The starting design was a nanobody modelled against a bacterial toxin of the BrnT family, sitting with CDR1 and CDR2 along the edge of the target's β-sheet. All structures and binding effects here are computed predictions, not measurements.

Target sequence: MIKFDWDPAKAASNLRKHGVSFEEAKSVFYDEFAIQFYDASHSSDEERFLMLGMSSGAHLLLVCHCERDSGGVIRIISARKATQHESSFYGQ

Starting nanobody: QVQLQESGGGLVQPGGSLRLSCAASGTFRFTYRIGWYRQAPGKERELVASIYGDGSTKYAESVEGRFTISRDNVKNTLYLQMNSLKPEDTAMYYCRDFLRDSWGQGTQVTVSS

Modelled complex:
Amino acid sequence: MIKFDWDPAKAASNLRKHGVSFEEAKSVFYDEFAIQFYDASHSSDEERFLMLGMSSGAHLLLVCHCERDSGGVIRIISARKATQHESSFYGQ
Amino acid sequence: QVQLQESGGGLVQPGGSLRLSCAASGTFRFTYRIGWYRQAPGKERELVASIYGDGSTKYAESVEGRFTISRDNVKNTLYLQMNSLKPEDTAMYYCRDFLRDSWGQGTQVTVSS
Repeated sequence: MIKFDWDPAKAASNLRKHGVSFEEAKSVFYDEFAIQFYDASHSSDEERFLMLGMSSGAHLLLVCHCERDSGGVIRIISARKATQHESSFYGQ
Repeated sequence: QVQLQESGGGLVQPGGSLRLSCAASGTFRFTYRIGWYRQAPGKERELVASIYGDGSTKYAESVEGRFTISRDNVKNTLYLQMNSLKPEDTAMYYCRDFLRDSWGQGTQVTVSS
């Protein structure tokens, strides 16, 4: 079973700035129609990814994450509602 | 749970080619990173190639230019085309679904003259 973690200070900041909790962001990974993108522009020392998917709150979110423990842990870095342009990639 | 089954391994001469397949369960979707690992005798398991949900790929330096990862979304099958094989490529090859942390049973590739 995949595990999730995050920095609690980042989670609090993200909720204040974007109105999205990391618990809600985690739910995106259970959306069978979500899709992962490799984020080459932010992947330097650590590979970064974006997950575009529907949350438990019925919001389409973009969730920035990386993988830890050889892929056994997903670390959530940030989450926000998808833009109109980004929404066009969902469901493909 | 995801079920993964590798096939296509075997014995080949140096310079030869093999195509590995990893069949995923019928309800599986390629929405998240999936990849190939290998483990040579006495060595740690190493990531060989990944394909991400968006179809982008990444390779270990030791195989870049020789190996190609691909997928067939209709057949729910992941592939590894291995060209210009070297004795150093001898290993057990595994596919892994990263989101579910699921592994196949492995298929042996042996490259010897």

Numbering runs sequentially along each chain, not by an antibody scheme. The binder's T31, G53 and D54 made backbone hydrogen bonds with target Q36, while its Y32 lay against target F29, Q36 and M51. Binder R33 and K58 formed salt bridges with target E67 and E47, respectively, and R96 in CDR3 reached the target's S70–G71 loop.

The first step, Y32K/K58H, was a major predicted setback. Y32 in CDR1 had supplied ring packing and hydrogen bonds to target Q36 and E67, and K58 in CDR2 its salt bridge. The variant had no reliable pose, and the two mutations could not be judged separately.

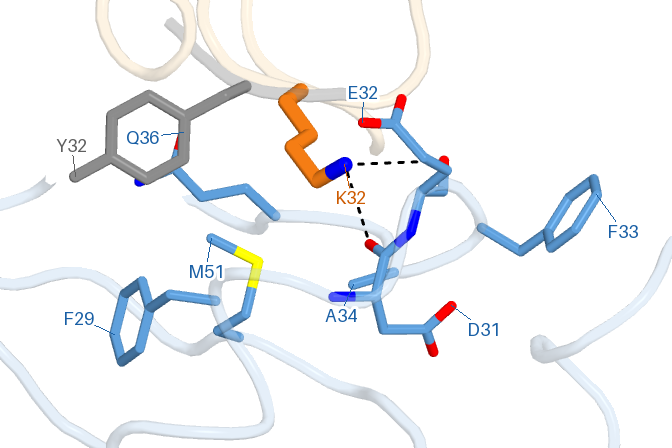
Y32K near target F29, Q36 and M51, with the old side chain gray, the new one orange and target residues blue. These views use one predicted model apiece and draw its polar contacts as dashes; a bond that most other predictions lack is treated as absent in the text.

D54M, in CDR2, was predicted to hinder binding severely. The aspartate had packed on target F37 and hydrogen-bonded to the backbones of Q36 and Y38. With methionine no convincing complex emerged, so a flexible, greasy chain was apparently no substitute.

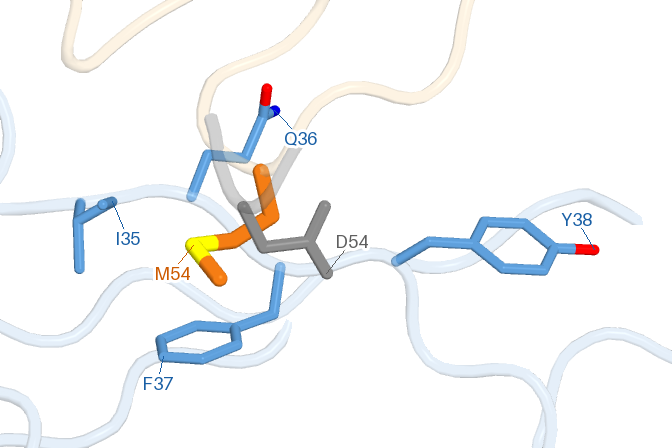
D54M beside target Q36, F37 and Y38.

D54W made the binder superior in predicted binding and became the parent sequence. Tryptophan kept a backbone hydrogen bond to target Q36 and packed against Q36, F37, Y38 and F49, its broad ring plausibly suiting this aromatic patch. Nearby, binder T31 traded its bond with Q36 for packing on target E32, and binder Y52 gained a hydrogen bond to E67.

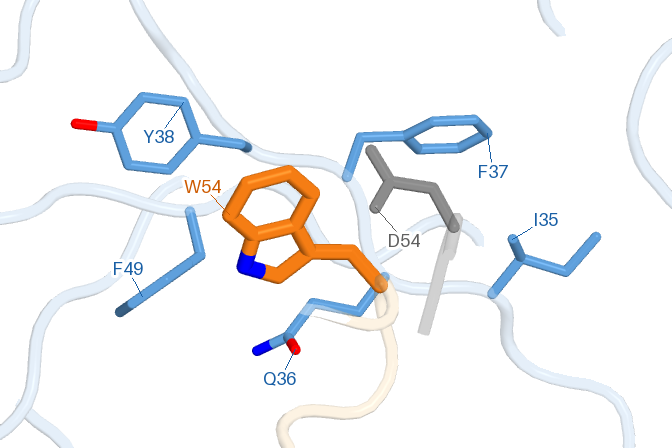
D54W with target Q36, F37, Y38 and F49.

Under T31P/Y52W, computed affinity fell steeply. T31 had rested on target E32, and Y52 had packed on target F49 and bonded to E67, but the variant could not be placed with confidence. Proline might have distorted CDR1, or tryptophan crowded CDR2.

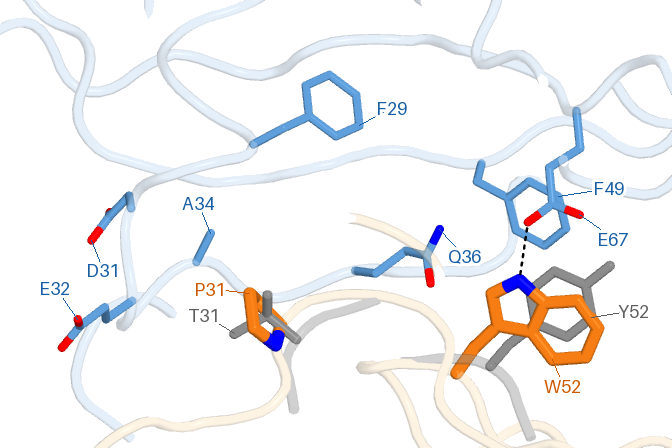
T31P and Y52W near target E32, F49 and E67.

With Y52T in place, the modelled target was engaged better, and the mutation was kept. Threonine only grazed target Q36, F49 and E67, giving up the tyrosine's packing and hydrogen bond. Binder Y32 gained contact with target I2, but K58 lost its salt bridge and R100 a backbone bond to target M1. The contacts do not readily explain the gain; perhaps a smaller residue let the loops settle.

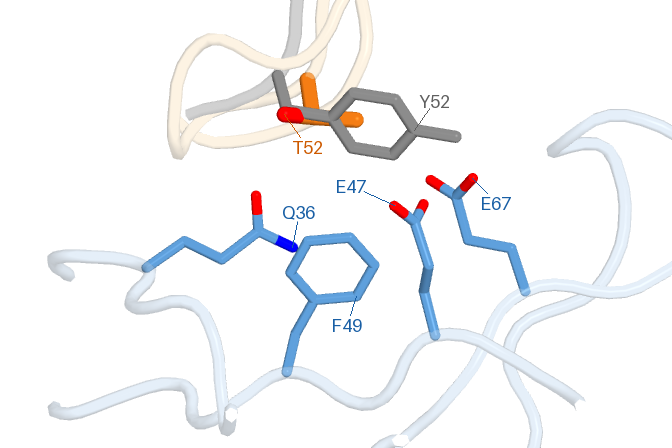
Y52T facing target Q36, F49 and E67.

The reversion W54D gave a loss in predicted affinity. Aspartate still bonded to target Q36 and touched F37, Y38 and F49, and the binder's K58 salt bridge returned, although D101 left target M1. A small charged group presumably covered the aromatic patch less well, so tryptophan stayed.

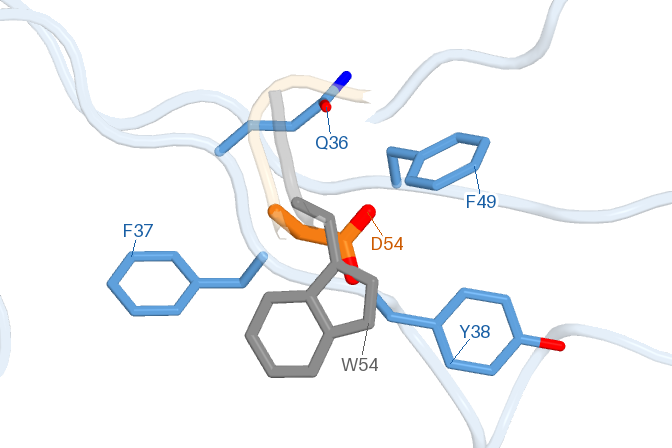
W54D against target Q36, F37, Y38 and F49.

R100Y, in CDR3, was a neutral change in the prediction and was not adopted at this step. Arginine had merely brushed target Y30, whereas tyrosine packed on M1 and Y30 and made a backbone hydrogen bond with M1. A fuller interface did not by itself mean a better design.

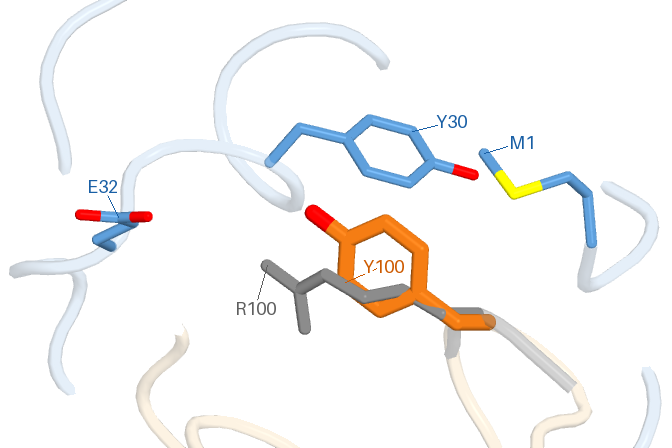
R100Y near target M1, Y30 and E32.

D101N, next door, was also predicted to be binding-neutral, leaving the parent sequence unchanged. Aspartate had packed on target M1, and asparagine scarcely reached it. Neither the charge nor that contact seemed to matter much.

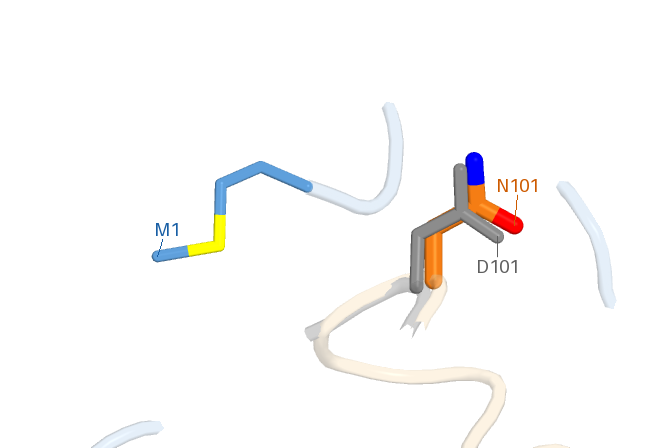
D101N beside target M1.

G53P left the binder far inferior to the parent sequence in modelled binding. Glycine's backbone hydrogen bond to target Q36 gave way to simple packing, and binder W54 lost target F49, which a new bond from binder T52 to Q36 did not offset. Proline lacks an amide hydrogen and restricts the backbone, both likely handicaps in this CDR2 turn.

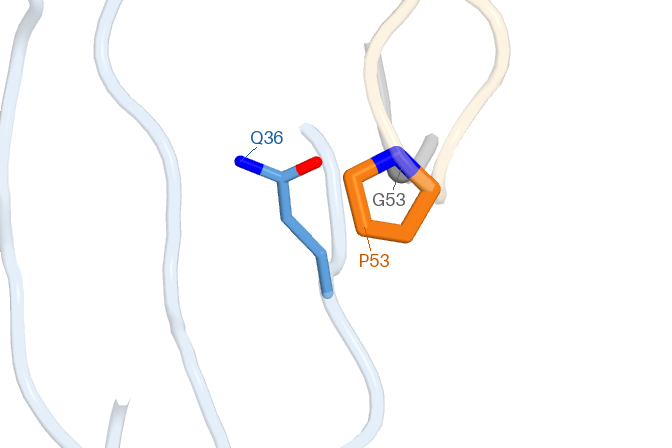
G53P against target Q36.

Under I34T/R100Y, predicted affinity rose, and the pair entered the parent sequence. Y100 again replaced a glancing contact with packing on target M1 and Y30 and a backbone bond to M1, while binder R29 left target F33. Position 34, in CDR1, had no steady target contact before or after. Since R100Y alone had been neutral, I34T seemed to contribute indirectly, by itself or together with the tyrosine, though the contacts do not show how.

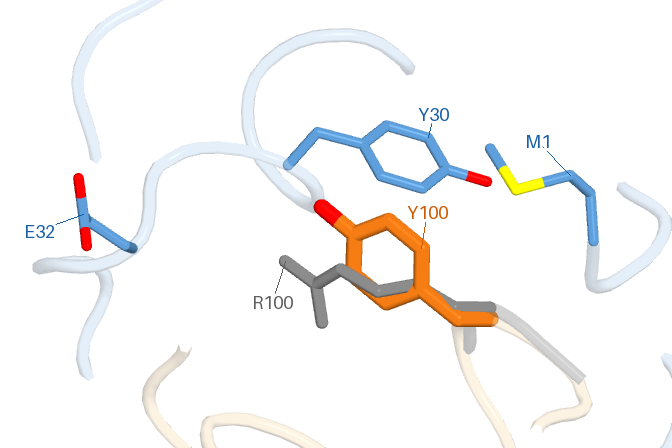
R100Y, one mutation of the pair, with target M1, Y30 and E32.

With Y32F, the target was engaged less well in the model, and tyrosine was retained. Phenylalanine preserved the packing on target I2, F29, E67 and I74 but lost the hydrogen bond to E67. That points to the hydroxyl as a useful partner for a carboxylate bordering a hydrophobic patch.

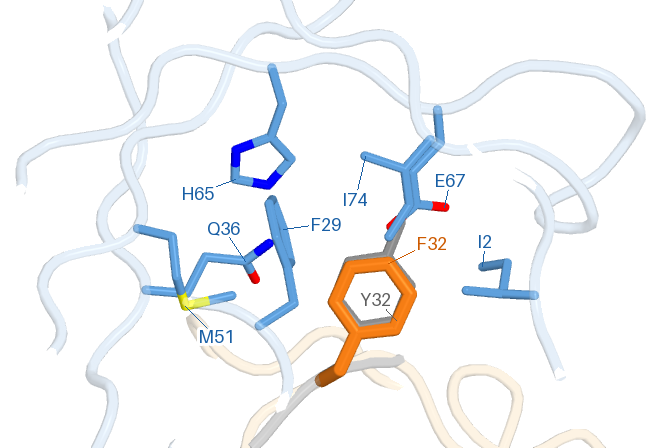
Y32F among target I2, F29, E67 and I74.

T31E brought a large loss in computed affinity. Threonine had packed on target E32, and with glutamate no dependable pose was found. Repulsion from the acidic D31 and E32 in that target loop is a reasonable explanation.

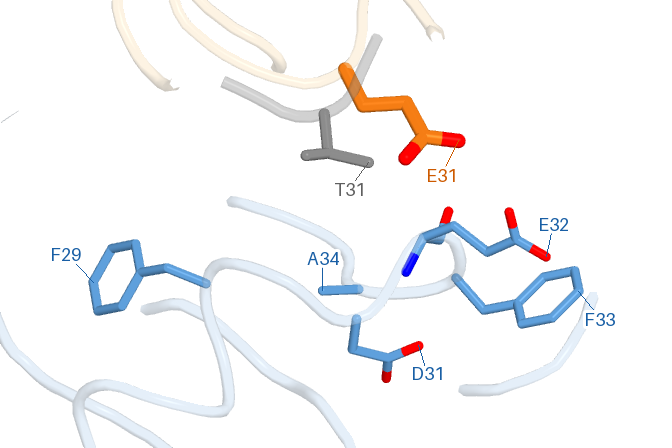
T31E near target D31, E32 and F33.

T52V was a serious predicted setback, despite the similar shape of the two side chains. Threonine had by now been packing on target F49; valine touched Q36 instead, and binder W54 lost its hydrogen bond to Q36 and its packing on Q36 and Y38. The threonine hydroxyl may have helped hold CDR2 in register, though it had no steady bond to the target.

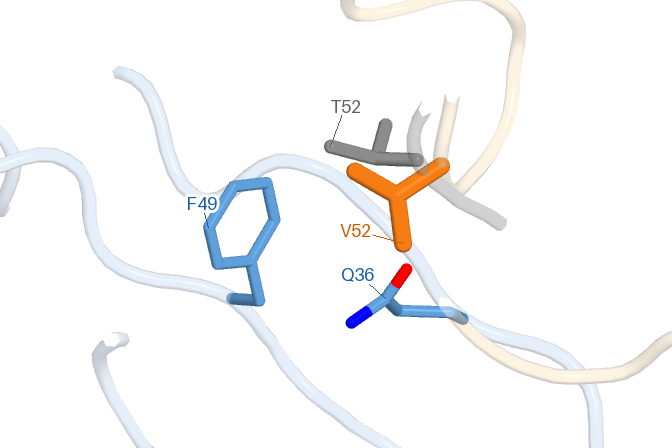
T52V with target Q36 and F49.

F98I, in CDR3, was expected to hinder binding badly. Isoleucine kept the contact with target G71 and added I2, but binder L99 and Y100 lost their backbone bonds to target I2 and M1. The flat ring probably positioned the loop for pairing with the target's N-terminus, and new contacts elsewhere did not compensate.

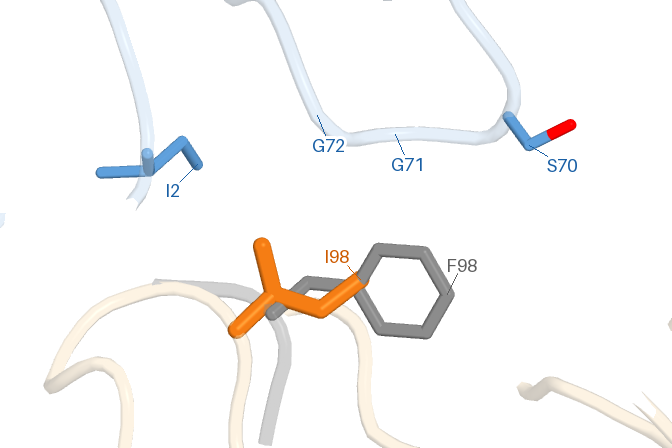
F98I near target I2, S70 and G71.

G53Q also ranked far below the parent sequence in predicted binding. Glycine had bonded through its backbone to target Q36, and the glutamine variant had no trustworthy pose. Taken with proline, this suggested that the turn needed glycine's small size or conformational freedom.

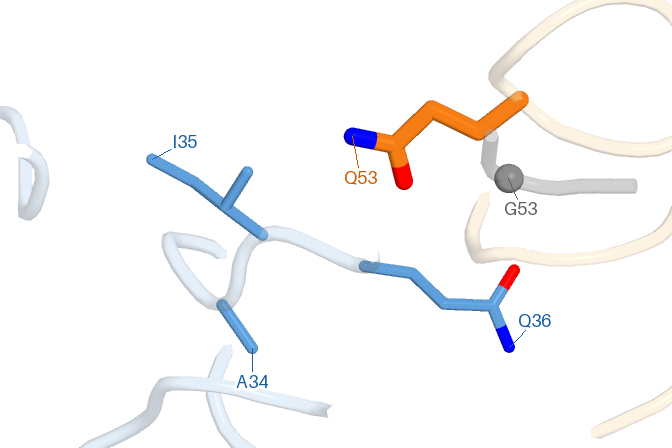
G53Q beside target A34, I35 and Q36.

Under W54N, modelled affinity dropped. Asparagine made a backbone bond with target Q36 and packed on I35 and F37, but gave up Y38 and F49. Binder T31 regained its bond to Q36 as G53 lost its own, suggesting that the loops shifted without the large ring.

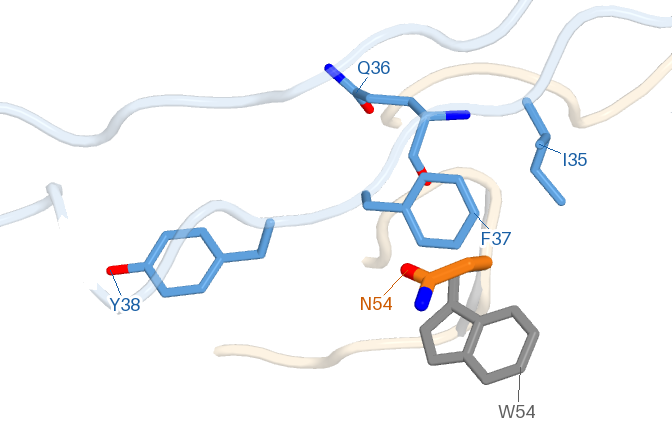
W54N near target I35, Q36, F37 and Y38, with the old binder laid onto the new pose.

With Y100E, predicted engagement of the target was much poorer. Glutamate hardly touched target M1 and Y30, and the backbone bond to M1 vanished, as did the packing of binder Y32 on target F29 and T52 on F49. Since arginine had been tolerated here, the negative charge was a likelier culprit than the missing ring alone.

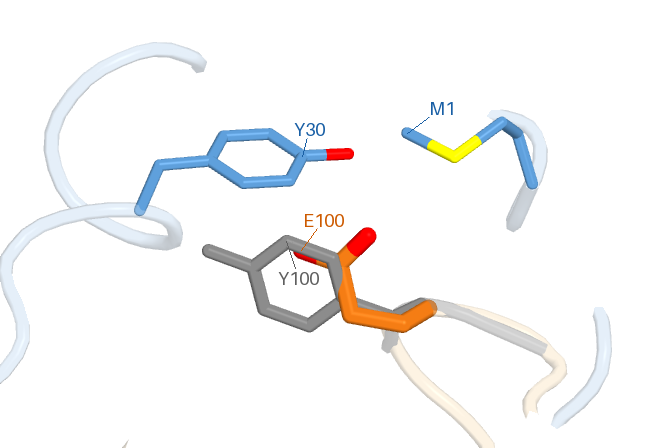
Y100E beside target M1 and Y30.

G53T/F98S gave a steep loss in computed affinity and no credible pose. It replaced both the glycine that bonded to target Q36 and the ring that lay on target G71. Each position had already resisted substitution, but the blame could not be divided.

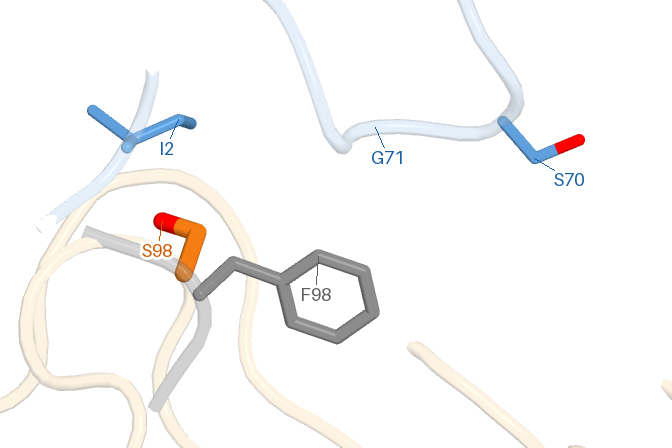
F98S near target I2, S70 and G71, with the variant laid onto the earlier design's pose.

The best design carried I34T/Y52T/D54W/R100Y. It had a confidently modelled interface and was predicted to bind far better than the starting nanobody.

Final nanobody: QVQLQESGGGLVQPGGSLRLSCAASGTFRFTYRTGWYRQAPGKERELVASITGWGSTKYAESVEGRFTISRDNVKNTLYLQMNSLKPEDTAMYYCRDFLYDSWGQGTQVTVSS

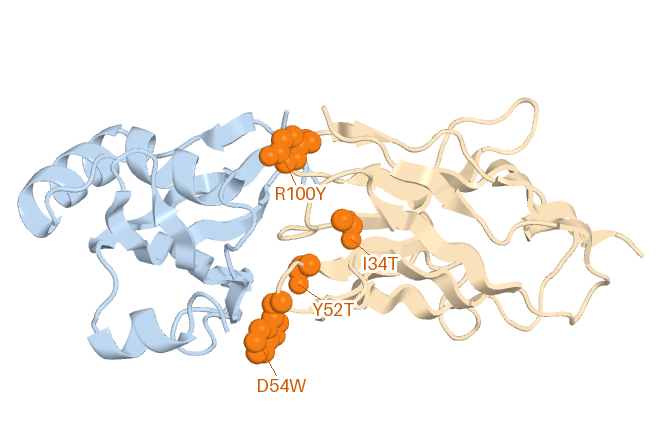
The final complex, with the target pale blue, the binder pale orange and side chains that differ from the start as orange spheres.

Along the target's Q36–Y38 strand and neighbouring F49, the predictions favor a large aromatic at binder position 54, glycine at 53 and the small, polar threonine at 52. In CDR1 they favor tyrosine at 32, its ring on target I2, F29 and I74 and its hydroxyl on E67. Binder R33 formed a salt bridge to that same glutamate, though it was never varied. In CDR3 they favor phenylalanine at 98 on target G71, with binder L99 and Y100 pairing by backbone with target I2 and M1. Tyrosine at 100 came with a gain only alongside threonine at 34, and the charge at 101 and the K58 salt bridge appeared dispensable.

The predictions argue against glutamate at binder 31 or 100, replacing G53, valine at 52, methionine or small polar residues at 54, and removing the hydroxyl at 32 or the ring at 98. Extra contacts were a poor trade when they came at the cost of backbone hydrogen bonds to the target's N-terminus.